How does a small antibody domain grip a surface that mixes prolines and aliphatic side chains with exposed charges? Nonpolar patches call for close contact, while polar groups that lose their water need new partners. The target posing this problem is a cupin type-2 domain-containing protein, possibly shown as a single domain, and the binder is a nanobody.

Target sequence: MKGTPVSMAYIAQPEQQQQLEWLDGGTLAMLLDGRATDGQLMVGRFDVGKGEAPPYHKHLHEDEIFLLIKGTALVWCDDQEYELAEGGVVFLPKQIPHGYRITSERADLLMINTPAGIEGMFRETGRDKATPRPPGFQVTPNPDIADTYGNIVLGPPR

Starting nanobody: QVQLVETGGGSVQAGDSLTLSCAASERLDSLIILGWYRQVPGKEREPVAALIVKSGITNYADSVEGRFTISRDNAKNTMYLRMSSLKPEDTAVYYCAAFRTKGNSWSQDYWGQGTQVTVSS

Predicted complex (target, then binder):
């Protein structure tokens, strides 16, 4: 479904960007979503720790790019293993099984998905940090939510 | 720590069926994802099948879709992989795997030691 093209630039300074509490103490900053880009792409930025790894999965709808601004990771795509160094980028085509695992103590990871849409999964799973955290609350993985967004779980993390 | 132990591997002929079992040291309903991977020597592990514990949704690699079935028996704390219409290409070491719930980090994934399946033409 195409919308009307945006005729103006979209600008969000850091204090305007939605921040989500993510799994295991991580944070996801929503830099651009489909509303800003007329559905063309979303951009998120993860601040995560060693061992962060999603379930092994494929995207039915989105091509995905990861850029490591800081840190190192292992990436698996279509049964191949790659080391991704700081400053490295990987392109993960839709329909191709993939996963990653952060190997540095911390990582700063830029995630780009095209088209947009997957940000809904992150918003349903994470907690908006602008609201007070309920006592004892923790973000919990929810592969059923991921499935409804076409993020098809193929196994536990690698 | 969840321990996983596979059994049921062996040698069979093309076209045969084989069922793998994976006993868990904790209740399966305390886990988030159950799965099977396989590894051919010299290659990386590849996914075979996954089961989302809460919903019961199952997903399969394209190469096994329609031939393999992942299932579980909560009373026995055991997951299964029923493999039918086996092909020589299915020859691999099969690993069961699980991912824990209850606010644990992604680093709480668990693996079995593997069981060999060999399919002769």

Residues are numbered sequentially along each chain, not by an antibody scheme. Every structure and binding outcome here comes from prediction, and none from measurement. Each variant mutates the working design, the best nanobody so far, and is compared with it.

Problem. In CDR2, binder A50 rests against target V153 and L154. Determine whether the A50L variant is predicted to retain, exceed or fall short of the binding of the starting design.

Solution. It falls far short and is dropped. The nanobody shifts, and L50 only grazes target L154, G155 and P156. Binder I33 loses target P55 and P143, among other changes. Leucine is probably too large for this spot and displaces the surrounding interface.

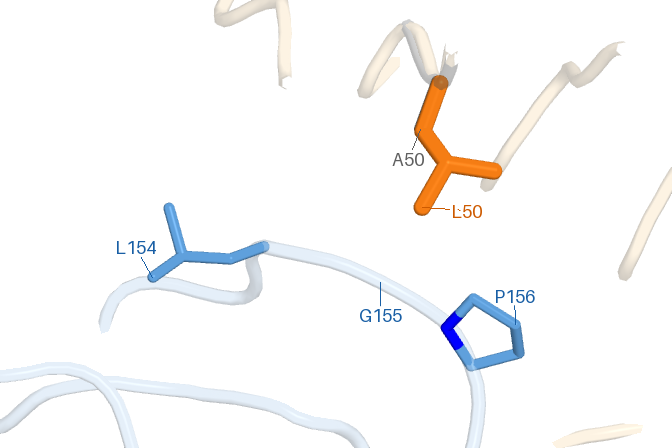
A50L near target L154, G155 and P156, with the old side chain gray, the new one orange and target residues blue. Here and below, any dashes link polar atoms that lie close in one sampled model; the text follows the consensus of the predictions, so the two can differ.

Problem. Binder I33, in CDR1, nestles among target P55, P143, V153, G155 and P156. Does I33T improve predicted binding?

Solution. No, it makes it much worse, and I33 stays. The variant has no reliable placement on the target. Threonine keeps the branched shape but is smaller and carries a hydroxyl, which probably suits these nonpolar neighbors poorly.

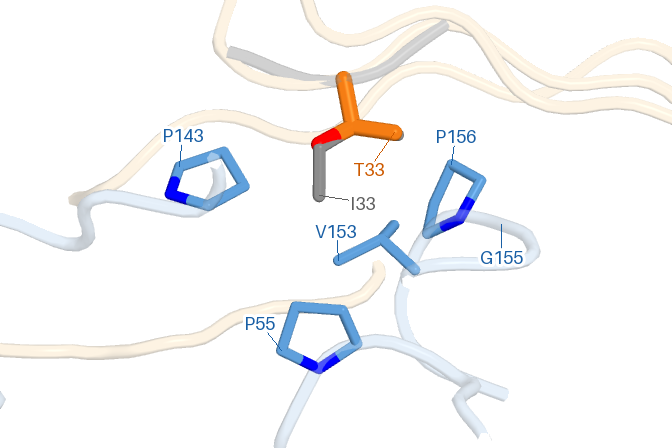
I33T with target P55, P143, V153, G155 and P156.

Problem. I33F puts an aromatic ring where the binder's isoleucine meets that same proline-rich patch. What is the predicted binding outcome?

Solution. A large reduction, with no trustworthy model of the complex. Hydrophobicity alone seems insufficient: a broad, rigid ring may not fit the space that isoleucine fills.

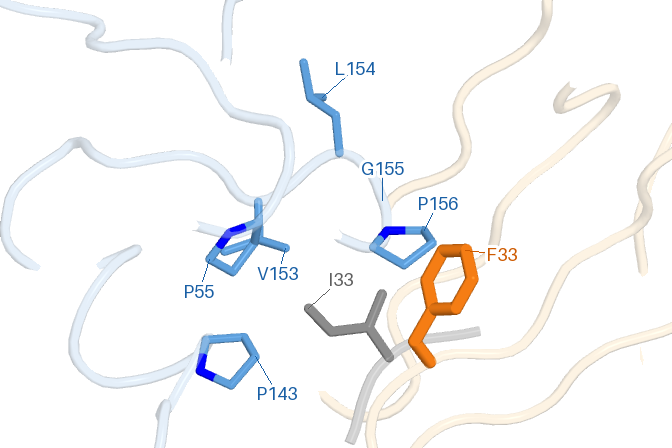
I33F among target P55, P143 and V153 to P156.

Problem. Binder I57, in CDR2, only brushes target D144 and D147. Does I57R leave predicted binding unchanged?

Solution. No, it goes up, and this variant becomes the working design. R57 forms salt bridges with both aspartates. A long, positive side chain plausibly suits this acidic helix better than a hydrocarbon does, at least in the present design.

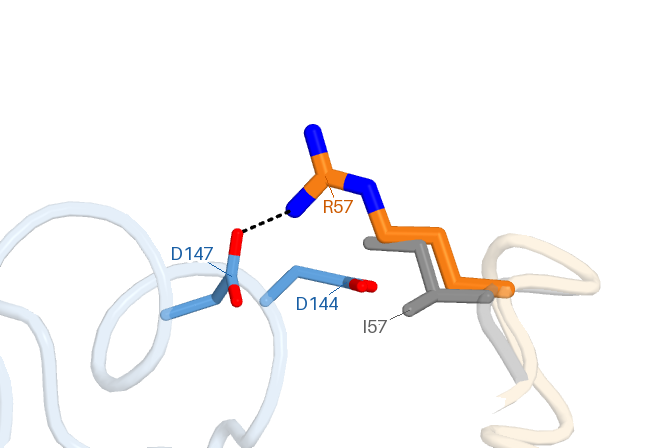
I57R beside target D144 and D147.

Problem. In CDR3, binder T101 lies against target P141. Is T101V expected to strengthen or weaken the complex?

Solution. It weakens it, so T101 stays. Valine still meets P141, while binder N59 loses contact with target I152. Replacing a hydroxyl with a methyl might seem sensible beside a proline, and the local contacts do not explain the decline.

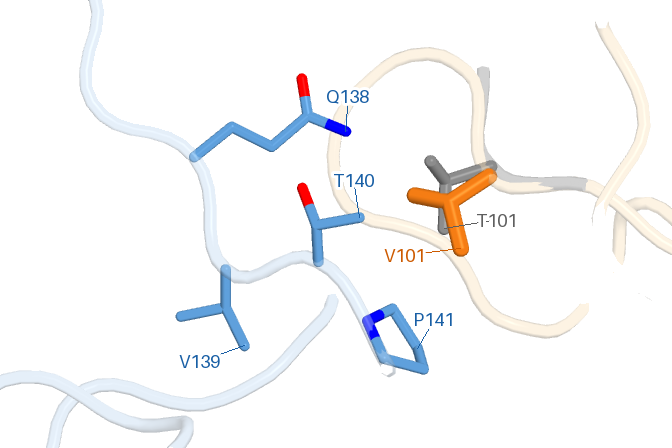
T101V alongside target Q138 to P141.

Problem. I33G removes the binder side chain that touches target P55, P143, V153, G155 and P156. Should this variant be considered a predicted downgrade?

Solution. Yes, a large one, and its docking is uncertain. Glycine presumably leaves a gap and loosens the backbone. Together with threonine and phenylalanine, it suggests that this position needs both isoleucine's shape and its nonpolar character.

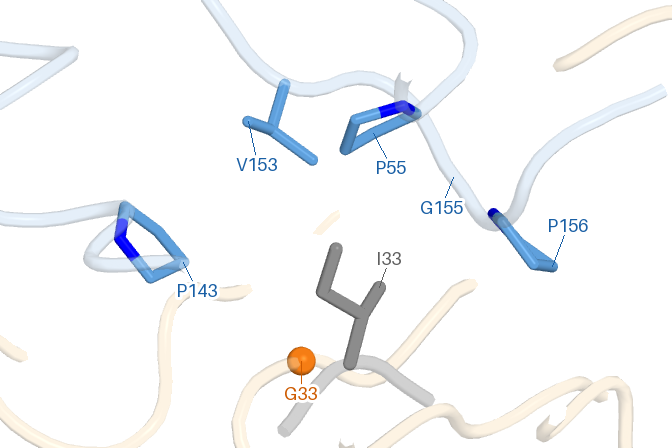
I33G with target P55, P143, V153, G155 and P156.

Problem. Binder I52, in CDR2, contacts target P143 and V153. Determine how the predicted binding of the I52Q variant compares with that of the working design.

Solution. It falls short and is set aside. Q52 keeps P143 and hydrogen-bonds to the backbone of target D144, but it gives up V153, and binder R57 loses its salt bridge to D144. The new hydrogen bond apparently does not repay the disruption of putting an amide in a nonpolar spot.

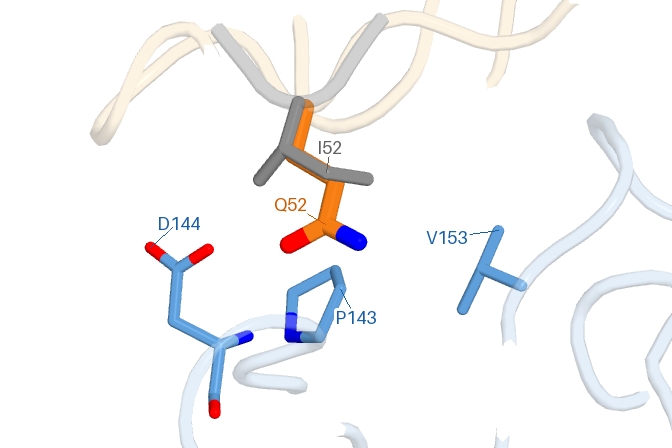
I52Q near target P143, D144 and V153.

Problem. Binder S55, also in CDR2, hydrogen-bonds to target D144. Does S55Y improve predicted binding?

Solution. No, it makes it far worse, and no dependable arrangement of the two chains emerges. Tyrosine also has a hydroxyl, but holds it at the end of a large ring, probably too far out to take over serine's role.

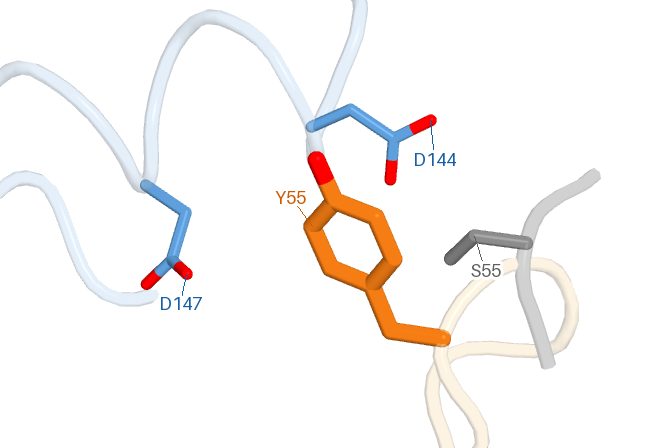
S55Y beside target D144 and D147.

Problem. S55K replaces the binder serine that hydrogen-bonds to target D144 with a positively charged residue. What is the predicted outcome?

Solution. A large reduction, so S55 stays. K55 lies against D144 without forming a salt bridge. Some new contacts appear elsewhere, but binder framework residues Y37, E44 and P47 lose target G155, D79 and L154, respectively. As with tyrosine, the likely trouble is size: this position seems to need a short hydrogen-bond donor.

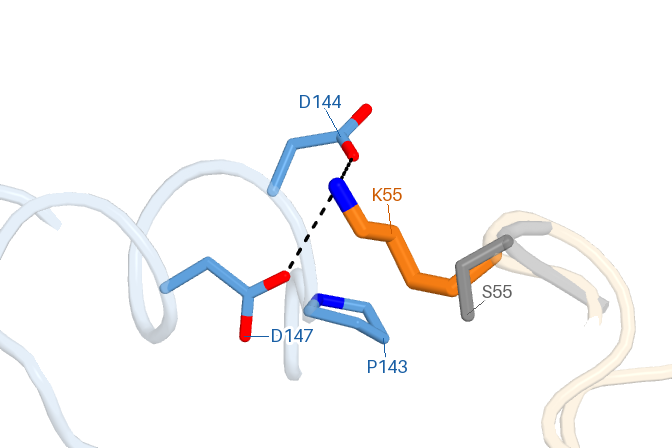
S55K near target P143, D144 and D147.

Problem. Binder G35, in CDR1, makes only marginal contact with target P156. Does G35L leave predicted binding unchanged?

Solution. No, it drops sharply, and G35 is kept. The complex cannot be modelled with confidence. Light contact need not mean spare room, and the absence of a side chain may be what lets the target's proline come close.

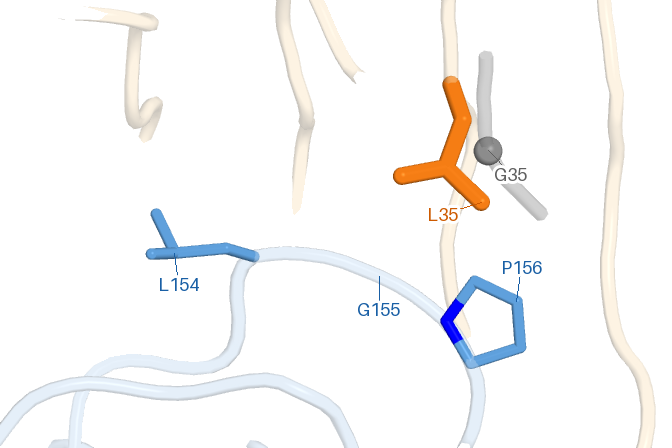
G35L near target L154, G155 and P156.

Problem. In CDR2, binder N59 touches target I152 and hydrogen-bonds to the backbone of target V153. Is N59V expected to strengthen or weaken the complex?

Solution. It weakens it greatly, leaving the binding geometry unresolved, and N59 stays. Valine's side chain cannot hydrogen-bond, so the target backbone probably loses a partner. Even a strand of hydrophobic residues has polar edges.

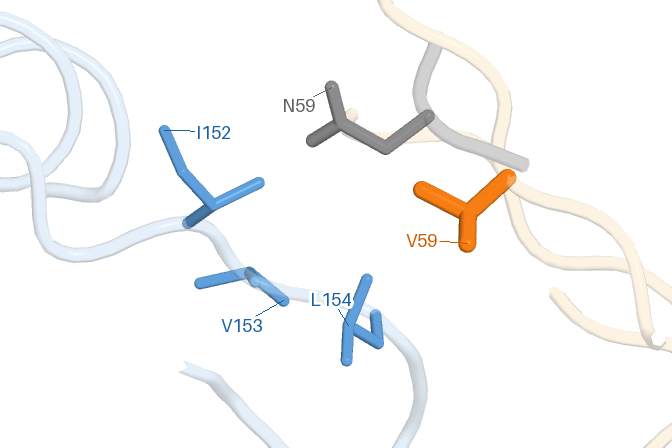
N59V beside target I152, V153 and L154.

Problem. Binder S107, in CDR3, hydrogen-bonds to target D24 through both its backbone and its side chain. Is the S107A variant a predicted downgrade?

Solution. No, it is essentially a lateral move, and the working design keeps S107. A107 loses the bonds to D24 and just skims target A53. Those bonds may be worth little because water can satisfy the same groups.

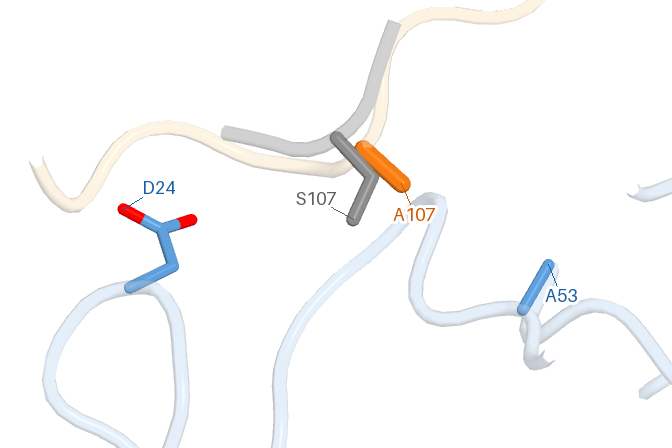
S107A with target D24 and A53.

Problem. Binder D109, in CDR3, forms a salt bridge with target R101. Determine whether the D109S variant is predicted to retain, exceed or fall short of the binding of the working design.

Solution. It exceeds it, and D109S joins I57R in the working design. The salt bridge gives way to a hydrogen bond from S109 to the backbone of target P157. The framework also gains contacts: binder Y37 with target Y56, binder K43 with target D79, and binder E44 with target W76. A small, neutral residue may let the nanobody settle closer, outweighing the lost charge pair.

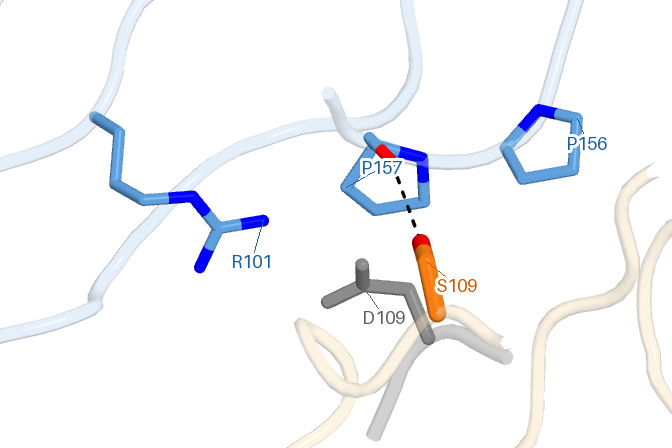
D109S near target R101, P156 and P157.

Problem. I52M substitutes a flexible, unbranched side chain for the binder isoleucine that contacts target P143 and V153. Does it improve predicted binding?

Solution. No, it is roughly neutral, and I52 is retained. M52 reaches both of the same target residues. Set beside the glutamine result, this suggests that nonpolar character matters more here than exact shape.

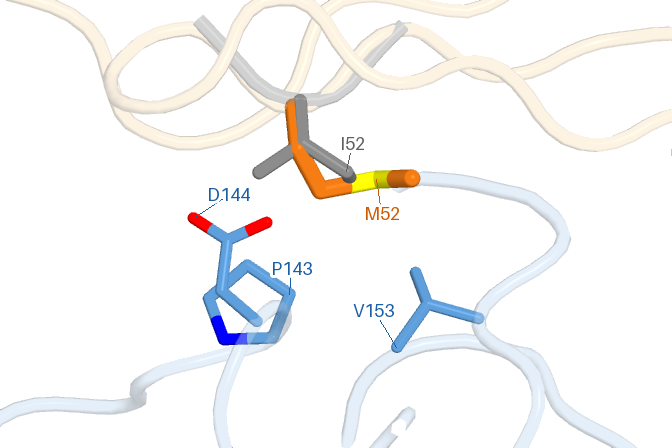
I52M near target P143, D144 and V153.

Problem. Binder R57 forms salt bridges with target D144 and D147. R57I restores the original residue, now with S109 present. What is the predicted outcome?

Solution. No meaningful shift, so R57 stays. I57 hardly reaches the aspartates, while binder S107 gains hydrogen bonds to target D24 and the backbone of target A53. These may compensate, although S107's bonds to D24 seemed dispensable before. Arginine's earlier advantage appears to depend on the rest of the design.

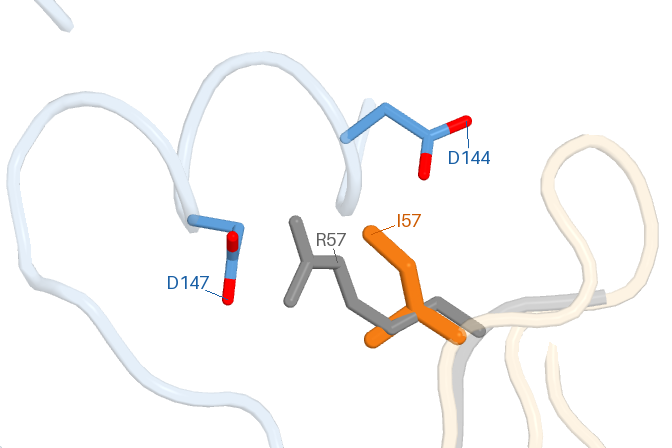
R57I beside target D144 and D147.

The best design overall is I57R/D109S. Its interface is modelled with confidence, and its predicted binding is far better than that of the starting nanobody.

Final nanobody: QVQLVETGGGSVQAGDSLTLSCAASERLDSLIILGWYRQVPGKEREPVAALIVKSGRTNYADSVEGRFTISRDNAKNTMYLRMSSLKPEDTAVYYCAAFRTKGNSWSQSYWGQGTQVTVSS

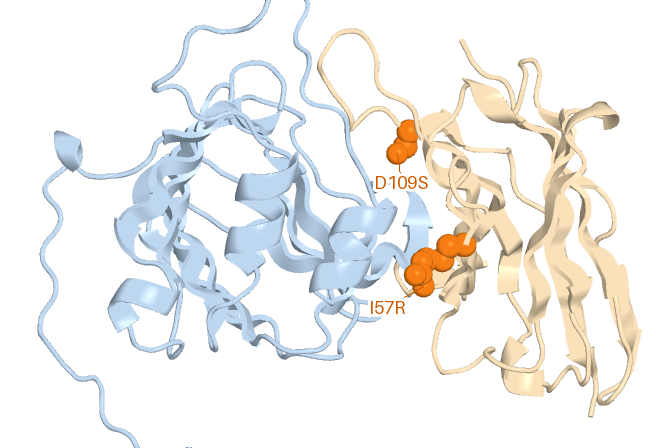
The final complex, with the target pale blue, the binder pale orange and the mutated side chains as orange spheres.

What, then, does this target want? The predictions favor a close nonpolar fit to its P55, P143 and V153 to P156. On the binder, that means isoleucine at 33, a nonpolar residue such as isoleucine or methionine at 52, and very small residues at 35 and 50. Binder F99 and W106 also cover target prolines, and framework Y37, E44 and R45 meet target R158, though no variant tests them.

Among polar positions, the predictions favor serine at binder 55 for target D144, asparagine at 59 for the backbone of target V153, and serine over aspartate at 109, near target P157. Threonine is preferred to valine at 101, for unclear reasons. Arginine at 57 complements the acidic helix but appears optional once S109 is present, and 107 tolerates alanine. The changes they argue against are added bulk at 35, 50 or 55, a different size or polarity at 33, a polar amide at 52, and loss of the hydrogen-bonding side chain at 59.